User: How does this minibinder sit on its target, ATP synthase subunit delta from Marinilabiliaceae?

Target: MNASLISVRYAKALFLLSKEKGAVEQVYGDMTVLLDYCNNVPEFDELLNSPVIKPGKKKKALKGVFEKRVNQLTLNFLTIMVNNKREPLLASIARNVIDFYKEEKNIKSVALYTAVPLEEDHLSRISEMLQQELNAKIQLTVRVRDKLIGGFVLMVDGKMIDATIANKLKELKKKLLS

Starting binder: MSDAERAERFREAMEQRSPELLEAYTRFRIRQMQGDGDDEEEEERRRRARERFERLGREFAERHGLGEHFEAFRRALE

Predicted complex (target, then binder):
Amino acid sequence: MNASLISVRYAKALFLLSKEKGAVEQVYGDMTVLLDYCNNVPEFDELLNSPVIKPGKKKKALKGVFEKRVNQLTLNFLTIMVNNKREPLLASIARNVIDFYKEEKNIKSVALYTAVPLEEDHLSRISEMLQQELNAKIQLTVRVRDKLIGGFVLMVDGKMIDATIANKLKELKKKLLS
Amino acid sequence: MSDAERAERFREAMEQRSPELLEAYTRFRIRQMQGDGDDEEEEERRRRARERFERLGREFAERHGLGEHFEAFRRALE
């Protein structure tokens, strides 16, 4: 079974429908909520992956958790996934919907690993530099790793950046620390 | 082979071989579940979504020799 392909296809179907219904922002938010539950609530993940819990019980649980938290379009989609026996794929589907949204909005996720915490004005300048260099909106996450020696690591959409952007960031760091 | 098994085979074939049909199916099912309104415009959207799904489903089924599986799949949706 090609589970990753199936997840992409269901995610694309939901994303396209959300655009048609003018609900893209709501569905994007709903997918972040769903993914958080999948990743951080072990009992929820166990429910989704159980081969012995009856579909009716899974649907009741999903409704109980999400009826007041997500758009009705999202809730209907979750029900269809249980009916199709694809609820184990919901984390992957949510990730793919989020990726489709970010691609459409030209948003790049940047993780900056640094040895020491950065001040807010330094973060703003780094974000501005990255916005210019990547020609995109930046979602910047900073993680402090005290074992880093004198530098930082920059990841864009899960991949390390090329040397040109890394060098420009080093030059900016020099300006900010001087 | 039971109707349930035929319906499952069709769903799997649709998922793996026809992105267009999967999108049509998903849109149709979501609109079907939303159908409590008296809005004539929304009822028309539901009707068009059903028609598109059924047309694409018949075309896919004929192309892949899945006619009986598609009919079982359709019955399971009722």
């Amino acid at each position: 079974m090609n589970a990753s392909l199936i997840s992409v296809r269901y995610a694309k179907a939901l994303f396209l429908l959300s655009k048609e219904k003018g609900a893209v922002e709501q569905v994007y938010g709903d997918m972040t909520v769903l993914l958080d539950y999948c990743n951080n609530v072990p009992e929820f993940d166990e429910l989704l992956n159980s081969p012995v819990i009856k579909p009716g019980k899974k649907k009741k649980a999903l409704k109980g958790v999400f009826e007041k938290r997500v758009n009705q379009l999202t809730l209907n989609f979750l029900t269809i996934m249980v009916n199709n026996k694809r609820e184990p794929l919901l984390a992957s589907i949510a990730r793919n919907v989020i990726d489709f949204y970010k691609e459409e909005k030209n948003i790049k996720s940047v993780a900056l690993y640094t040895a020491v915490p950065l001040e807010e004005d330094h973060l703003s300048r780094i974000s501005e530099m990255l916005q210019q260099e990547l020609n995109a909106k930046i979602q910047l996450t900073v993680r402090v790793r005290d074992k880093l020696i004198g530098g930082f690591v920059l990841m864009v959409d899960g991949k390390m950046i090329d040397a040109t952007i890394a060098n420009k960031l080093k030059e900016l760091k020099k300006k900010l620390l001087s | 082979m039971s109707d349930a098994e035929r319906a499952e085979r069709f769903r799997e074939a649709m998922e793996q071989r026809s992105p267009e049909l999967l999108e049509a199916y998903t849109r149709f099912r979501i609109r079907q579940m939303q159908g409590d309104g008296d809005d004539e415009e929304e009822e028309e959207r539901r009707r068009r979504a059903r028609e598109r799904f059924e047309r694409l489903g018949r075309e896919f089924a004929e192309r892949h020799g899945l006619g009986e599986h598609f009919e079982a799949f359709r019955r399971a949706l009722e």

Expert: Two binder helices meet a mostly helical surface. On helix 1, Arg11 and Glu15 make hydrogen bonds near the target's Arg86. Helix 2 runs from the target's Arg9 across a hydrophobic patch around Phe77 to a charged edge at Glu20 and Lys21. All structures and binding effects here are predictions, not experimental measurements.

User: What does Arg11→Asn + Leu22→Met do?

Expert: It ranks worse than the start, our template. Arg11 hydrogen-bonds to the backbone of the target's Asn84, and Leu22 rests against its Arg9 and Tyr10. Asparagine may lack the reach, but the variant has no reliable pose to check.

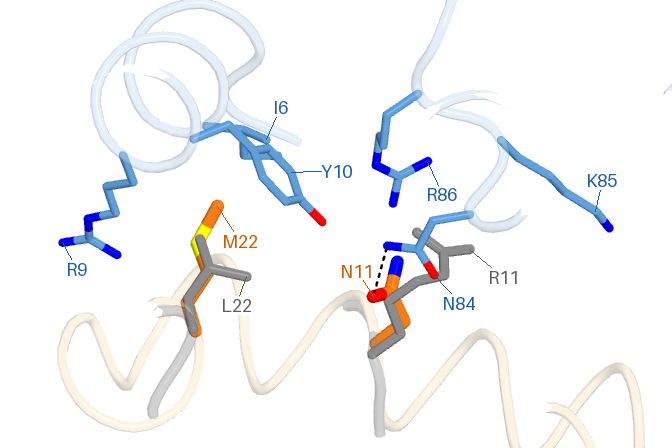
Arg11→Asn + Leu22→Met near the target's Tyr10 and Asn84, with old side chains gray, new ones orange and target residues blue. These views use one predicted model apiece and draw its polar contacts as dashes; the text counts only contacts that most of the models share.

User: And Glu12→Ala + Gln16→His?

Expert: The modelled interface deteriorates, and its placement becomes uncertain. Glu12 only grazes the target's Arg86, and Gln16 bonds to Arg9 through its backbone, which histidine also has, so the contacts explain little.

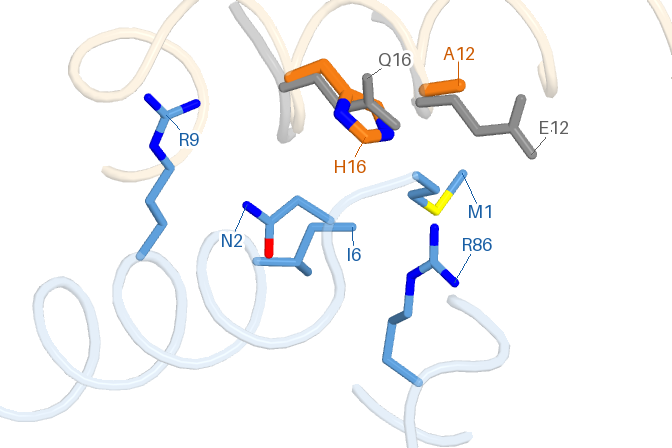
Glu12→Ala + Gln16→His near the target's Arg9 and Arg86.

User: What about Arg17→Tyr + Glu23→Tyr?

Expert: This is expected to hurt. Arg17 brushes the target's Arg9, while Glu23 lies against Ala13. Two rings may be hard to accommodate, though no dependable pose shows this.

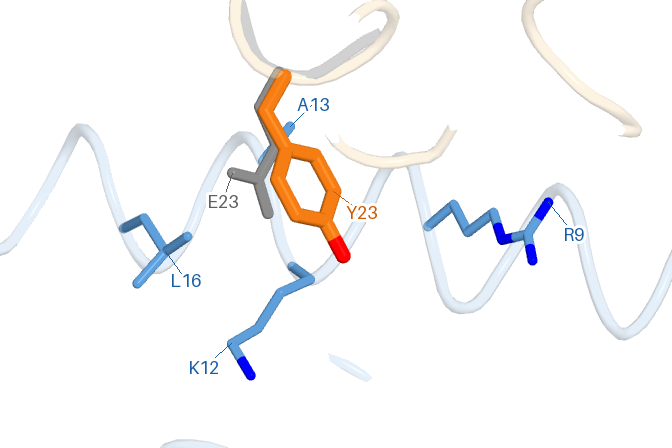
Glu23→Tyr near the target's Ala13 and Leu16.

User: How does Glu15→Tyr fare?

Expert: It ranks far worse, without a convincing pose. Glu15 touches the target's Ile6, hydrogen-bonds to Tyr10 and, through its own backbone, Arg9, and forms a salt bridge with Arg86. Tyrosine adds bulk and removes that bridge's negative charge.

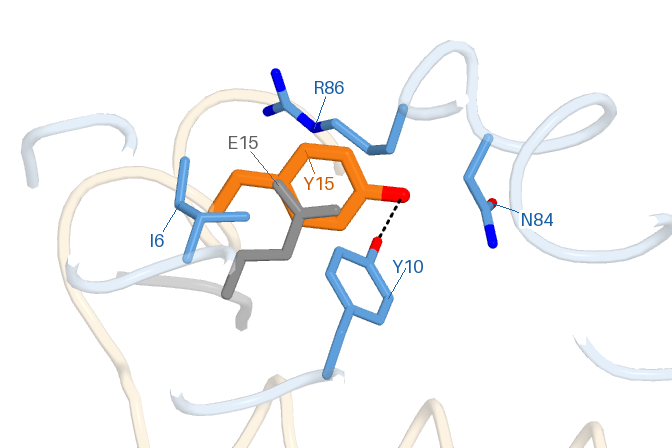
Glu15→Tyr beside the target's Tyr10 and Arg86.

User: Then Glu15→Asp + Ile30→Leu?

Expert: The pair is predicted to destabilize the complex greatly, leaving the pose unresolved. Aspartate keeps the charge but is one carbon shorter. Leucine branches differently from Ile30, which nestles among the target's Leu17, Leu73, Phe77 and Ile80. Either could be responsible.

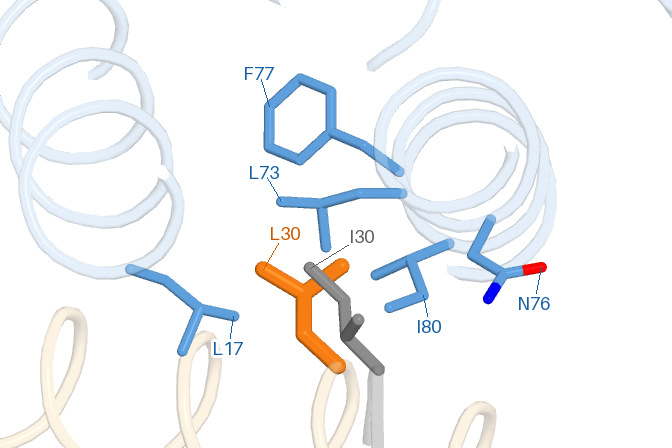
Ile30→Leu among the target's Leu17, Leu73, Phe77 and Ile80.

User: What happens with Ile30→Arg?

Expert: The modelled interface deteriorates sharply. No trustworthy pose emerges, but a long, charged side chain probably suits that hydrophobic patch poorly.

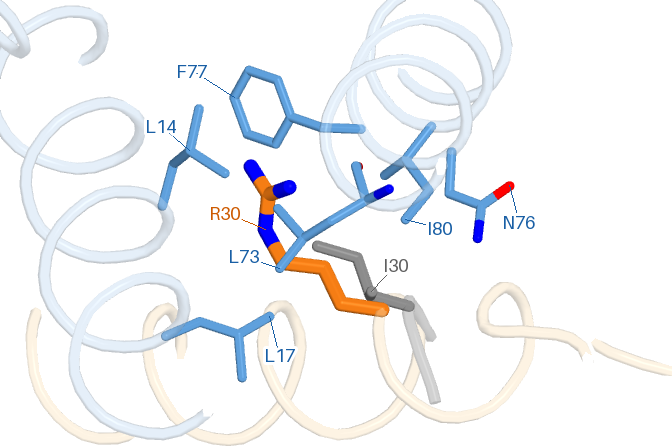
Ile30→Arg, overlaid on the template's pose, near the target's Leu17 and Phe77.

User: And Arg27→Met?

Expert: It ranks better and becomes the template. Arg27 touches the target's Leu17 and pairs with Glu20. Methionine gives up that salt bridge but contacts both Leu16 and Leu17, and the extra nonpolar packing may compensate.

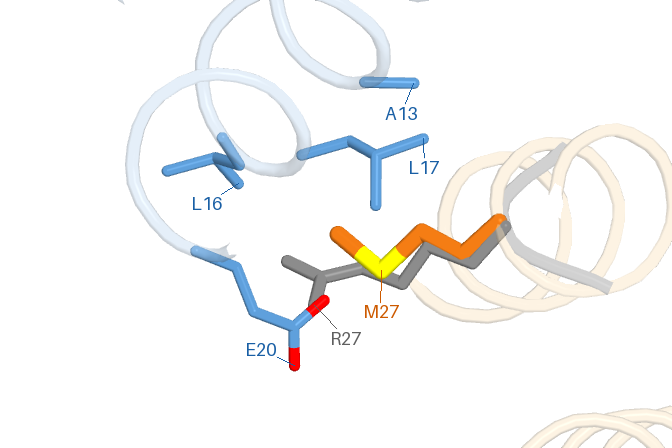
Arg27→Met beside the target's Leu16, Leu17 and Glu20.

User: What does Glu15→Leu do to this template?

Expert: It is expected to hurt badly, and the pose is unreliable. Leucine might still touch the target's Ile6, but its side chain cannot bond to Tyr10 or Arg86.

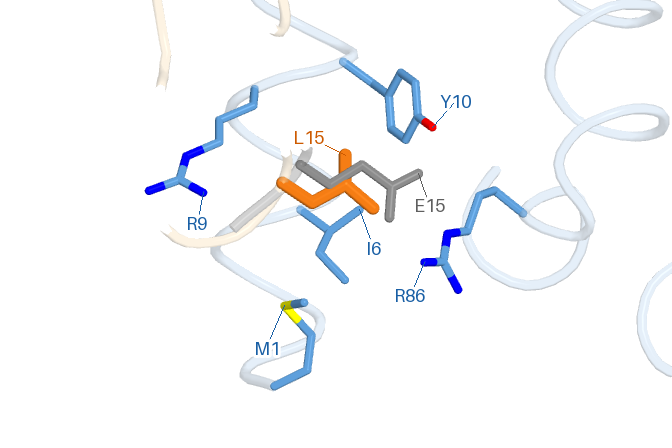
Glu15→Leu near the target's Ile6, Tyr10 and Arg86.

User: How about Leu22→Phe + Glu23→Leu?

Expert: That ranks much worse. In the template, Leu22 meets the target's Arg9 and Tyr10, and Glu23 meets Ala13 and Leu16. The ring may crowd its neighbours, or losing the acid may matter; the uncertain pose settles neither.

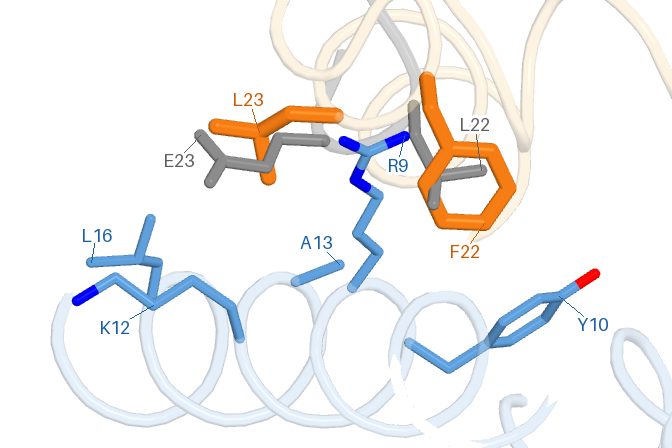
Leu22→Phe + Glu23→Leu near the target's Arg9, Tyr10 and Ala13.

User: And Glu15→Val + Tyr25→Gln?

Expert: A large destabilization is predicted, with no settled pose. Valine cannot make Glu15's salt bridge, and glutamine replaces a tyrosine that touches and hydrogen-bonds to the target's Asn84. The other mutations at 15 make valine the likelier cause.

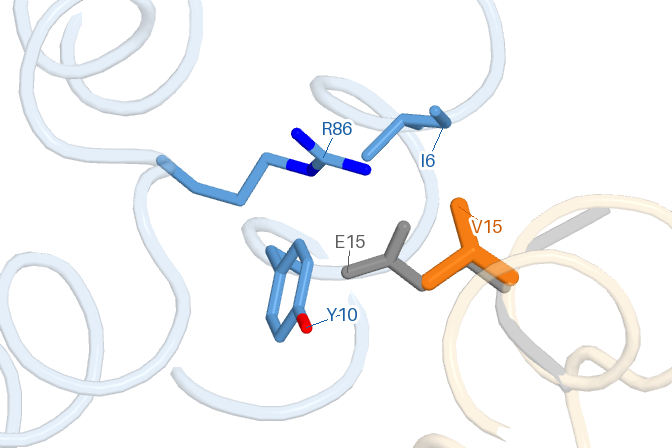
Glu15→Val, overlaid on the template's pose, near the target's Tyr10 and Arg86.

User: What about Glu8→Leu + Tyr25→Glu?

Expert: It ranks about the same, so the template stays. Glu8's salt bridge to the target's Lys85 and Tyr25's contacts with Asn84 vanish, and neither replacement keeps a lasting contact. The binder's Arg11 trades its bond to the Asn84 backbone for bonds to Asn84 and Tyr10, and leaves the like-charged Arg86, perhaps offsetting the losses.

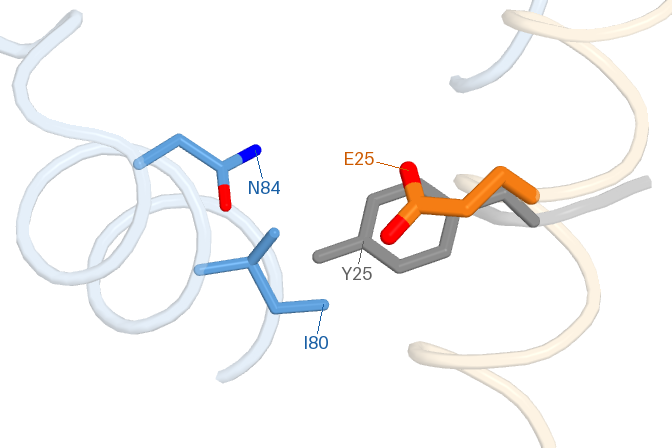
Tyr25→Glu near the target's Ile80 and Asn84.

User: How does Pro19→Ala + Tyr25→His do?

Expert: The modelled interface deteriorates severely, and no clear pose remains. Pro19 leans on the target's Arg9 and may help set the start of helix 2. With Tyr25 apparently dispensable, losing proline is the stronger suspect, though histidine could contribute.

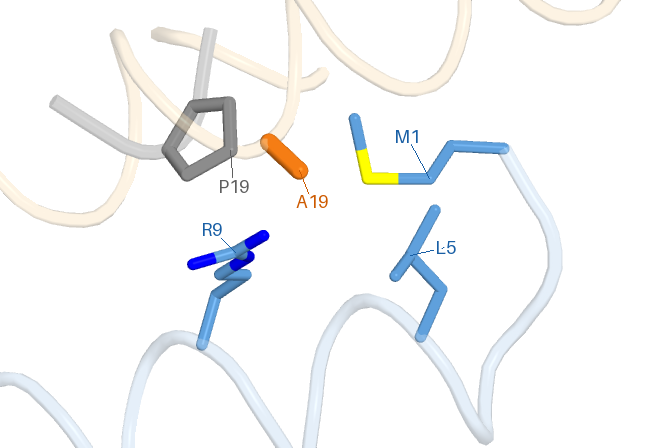
Pro19→Ala near the target's Leu5 and Arg9.

User: And Tyr25→Ser + Thr26→Val?

Expert: This step is predicted to stabilize the complex and gives a new template. Ser25 lets go of the target's Asn84, while Val26 keeps threonine's contacts with Ala13 and Phe77 and adds Tyr10. A methyl in place of a hydroxyl plausibly suits those nonpolar surroundings, but neither mutation is tested alone.

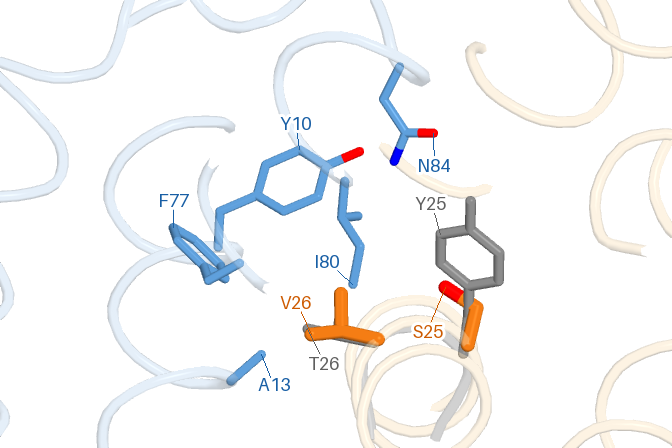
Tyr25→Ser + Thr26→Val near the target's Tyr10, Ala13, Phe77 and Asn84.

User: What does Ser18→Met do?

Expert: It is expected to hurt a great deal. Ser18, in the loop before helix 2, just skims the target's Arg9, and methionine holds no stable contact. The binder shifts, and its Glu8 loses the target's Lys85. Serine may shape the turn, since its own contact seems too slight to explain this.

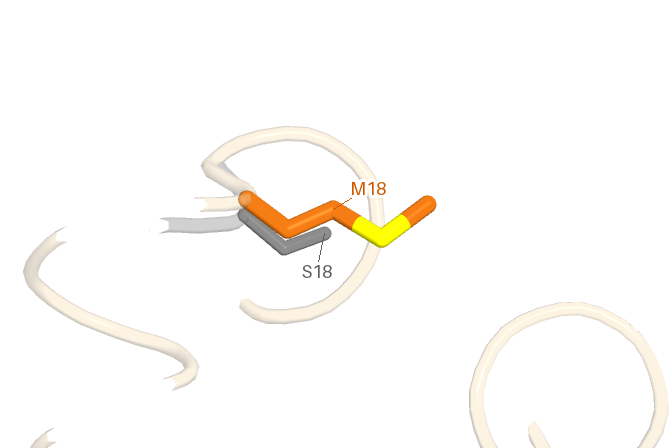
Ser18→Met, with no target residue close enough to draw.

User: And Met27→Arg + Arg31→Glu?

Expert: The modelled interface improves greatly, and both mutations are kept. Arg27 regains the target's Glu20 and still touches Leu17, though not Leu16. Arg31 had paired with Glu20 but sat near the positive Lys21; Glu31 instead forms a salt bridge with Lys21. That lysine loses the binder's Glu42 and now has its Arg45 nearby.

Methionine ranked better at 27 while Arg31 was present, so the two arginines may have competed for Glu20. The gain probably comes from giving each target charge its own partner, though the mutations are not separated.

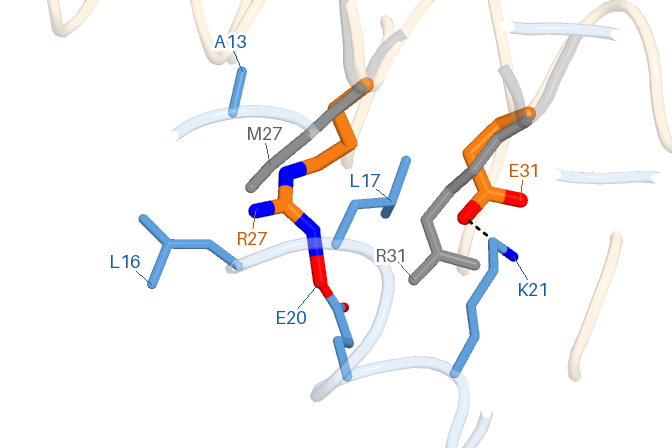
Met27→Arg + Arg31→Glu facing the target's Leu17, Glu20 and Lys21.

User: Which design is best overall?

Expert: This last one, which ranks far better than the start and has a confidently predicted interface. Its net changes are Tyr25→Ser + Thr26→Val + Arg31→Glu.

Final binder: MSDAERAERFREAMEQRSPELLEASVRFRIEQMQGDGDDEEEEERRRRARERFERLGREFAERHGLGEHFEAFRRALE

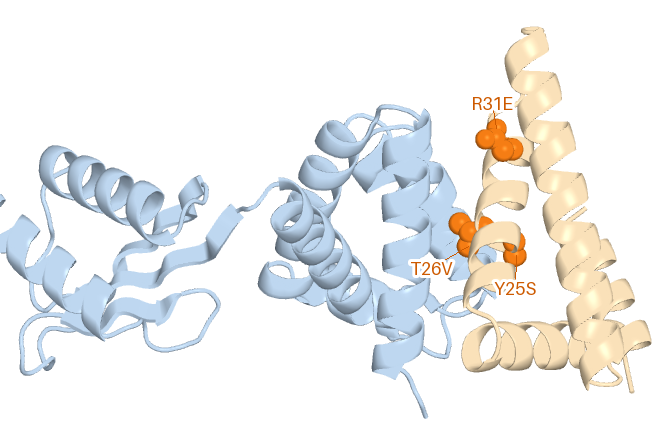
The final complex, with the target pale blue, the binder pale orange and side chains changed from the start as orange spheres.

User: What does this target want from a binder?

Expert: The predictions favor nonpolar side chains in the middle of helix 2: Val26 against the target's Tyr10, Ala13 and Phe77, and Ile30 against Leu17, Leu73 and Ile80, with the binder's Met33 alongside. Around them, they favor complementary charges: Glu15 for the target's Arg86, and Arg27 with Glu31 for its Glu20 and Lys21.

They also favor keeping the binder's Ser18 and, less certainly because they change only in pairs, Arg11, Pro19, Leu22 and Glu23. Position 25 needs no aromatic ring. They disfavor replacing Glu15, burying arginine at 30, putting methionine in the loop at 18, and pointing arginines from both 27 and 31 at the target's charged edge.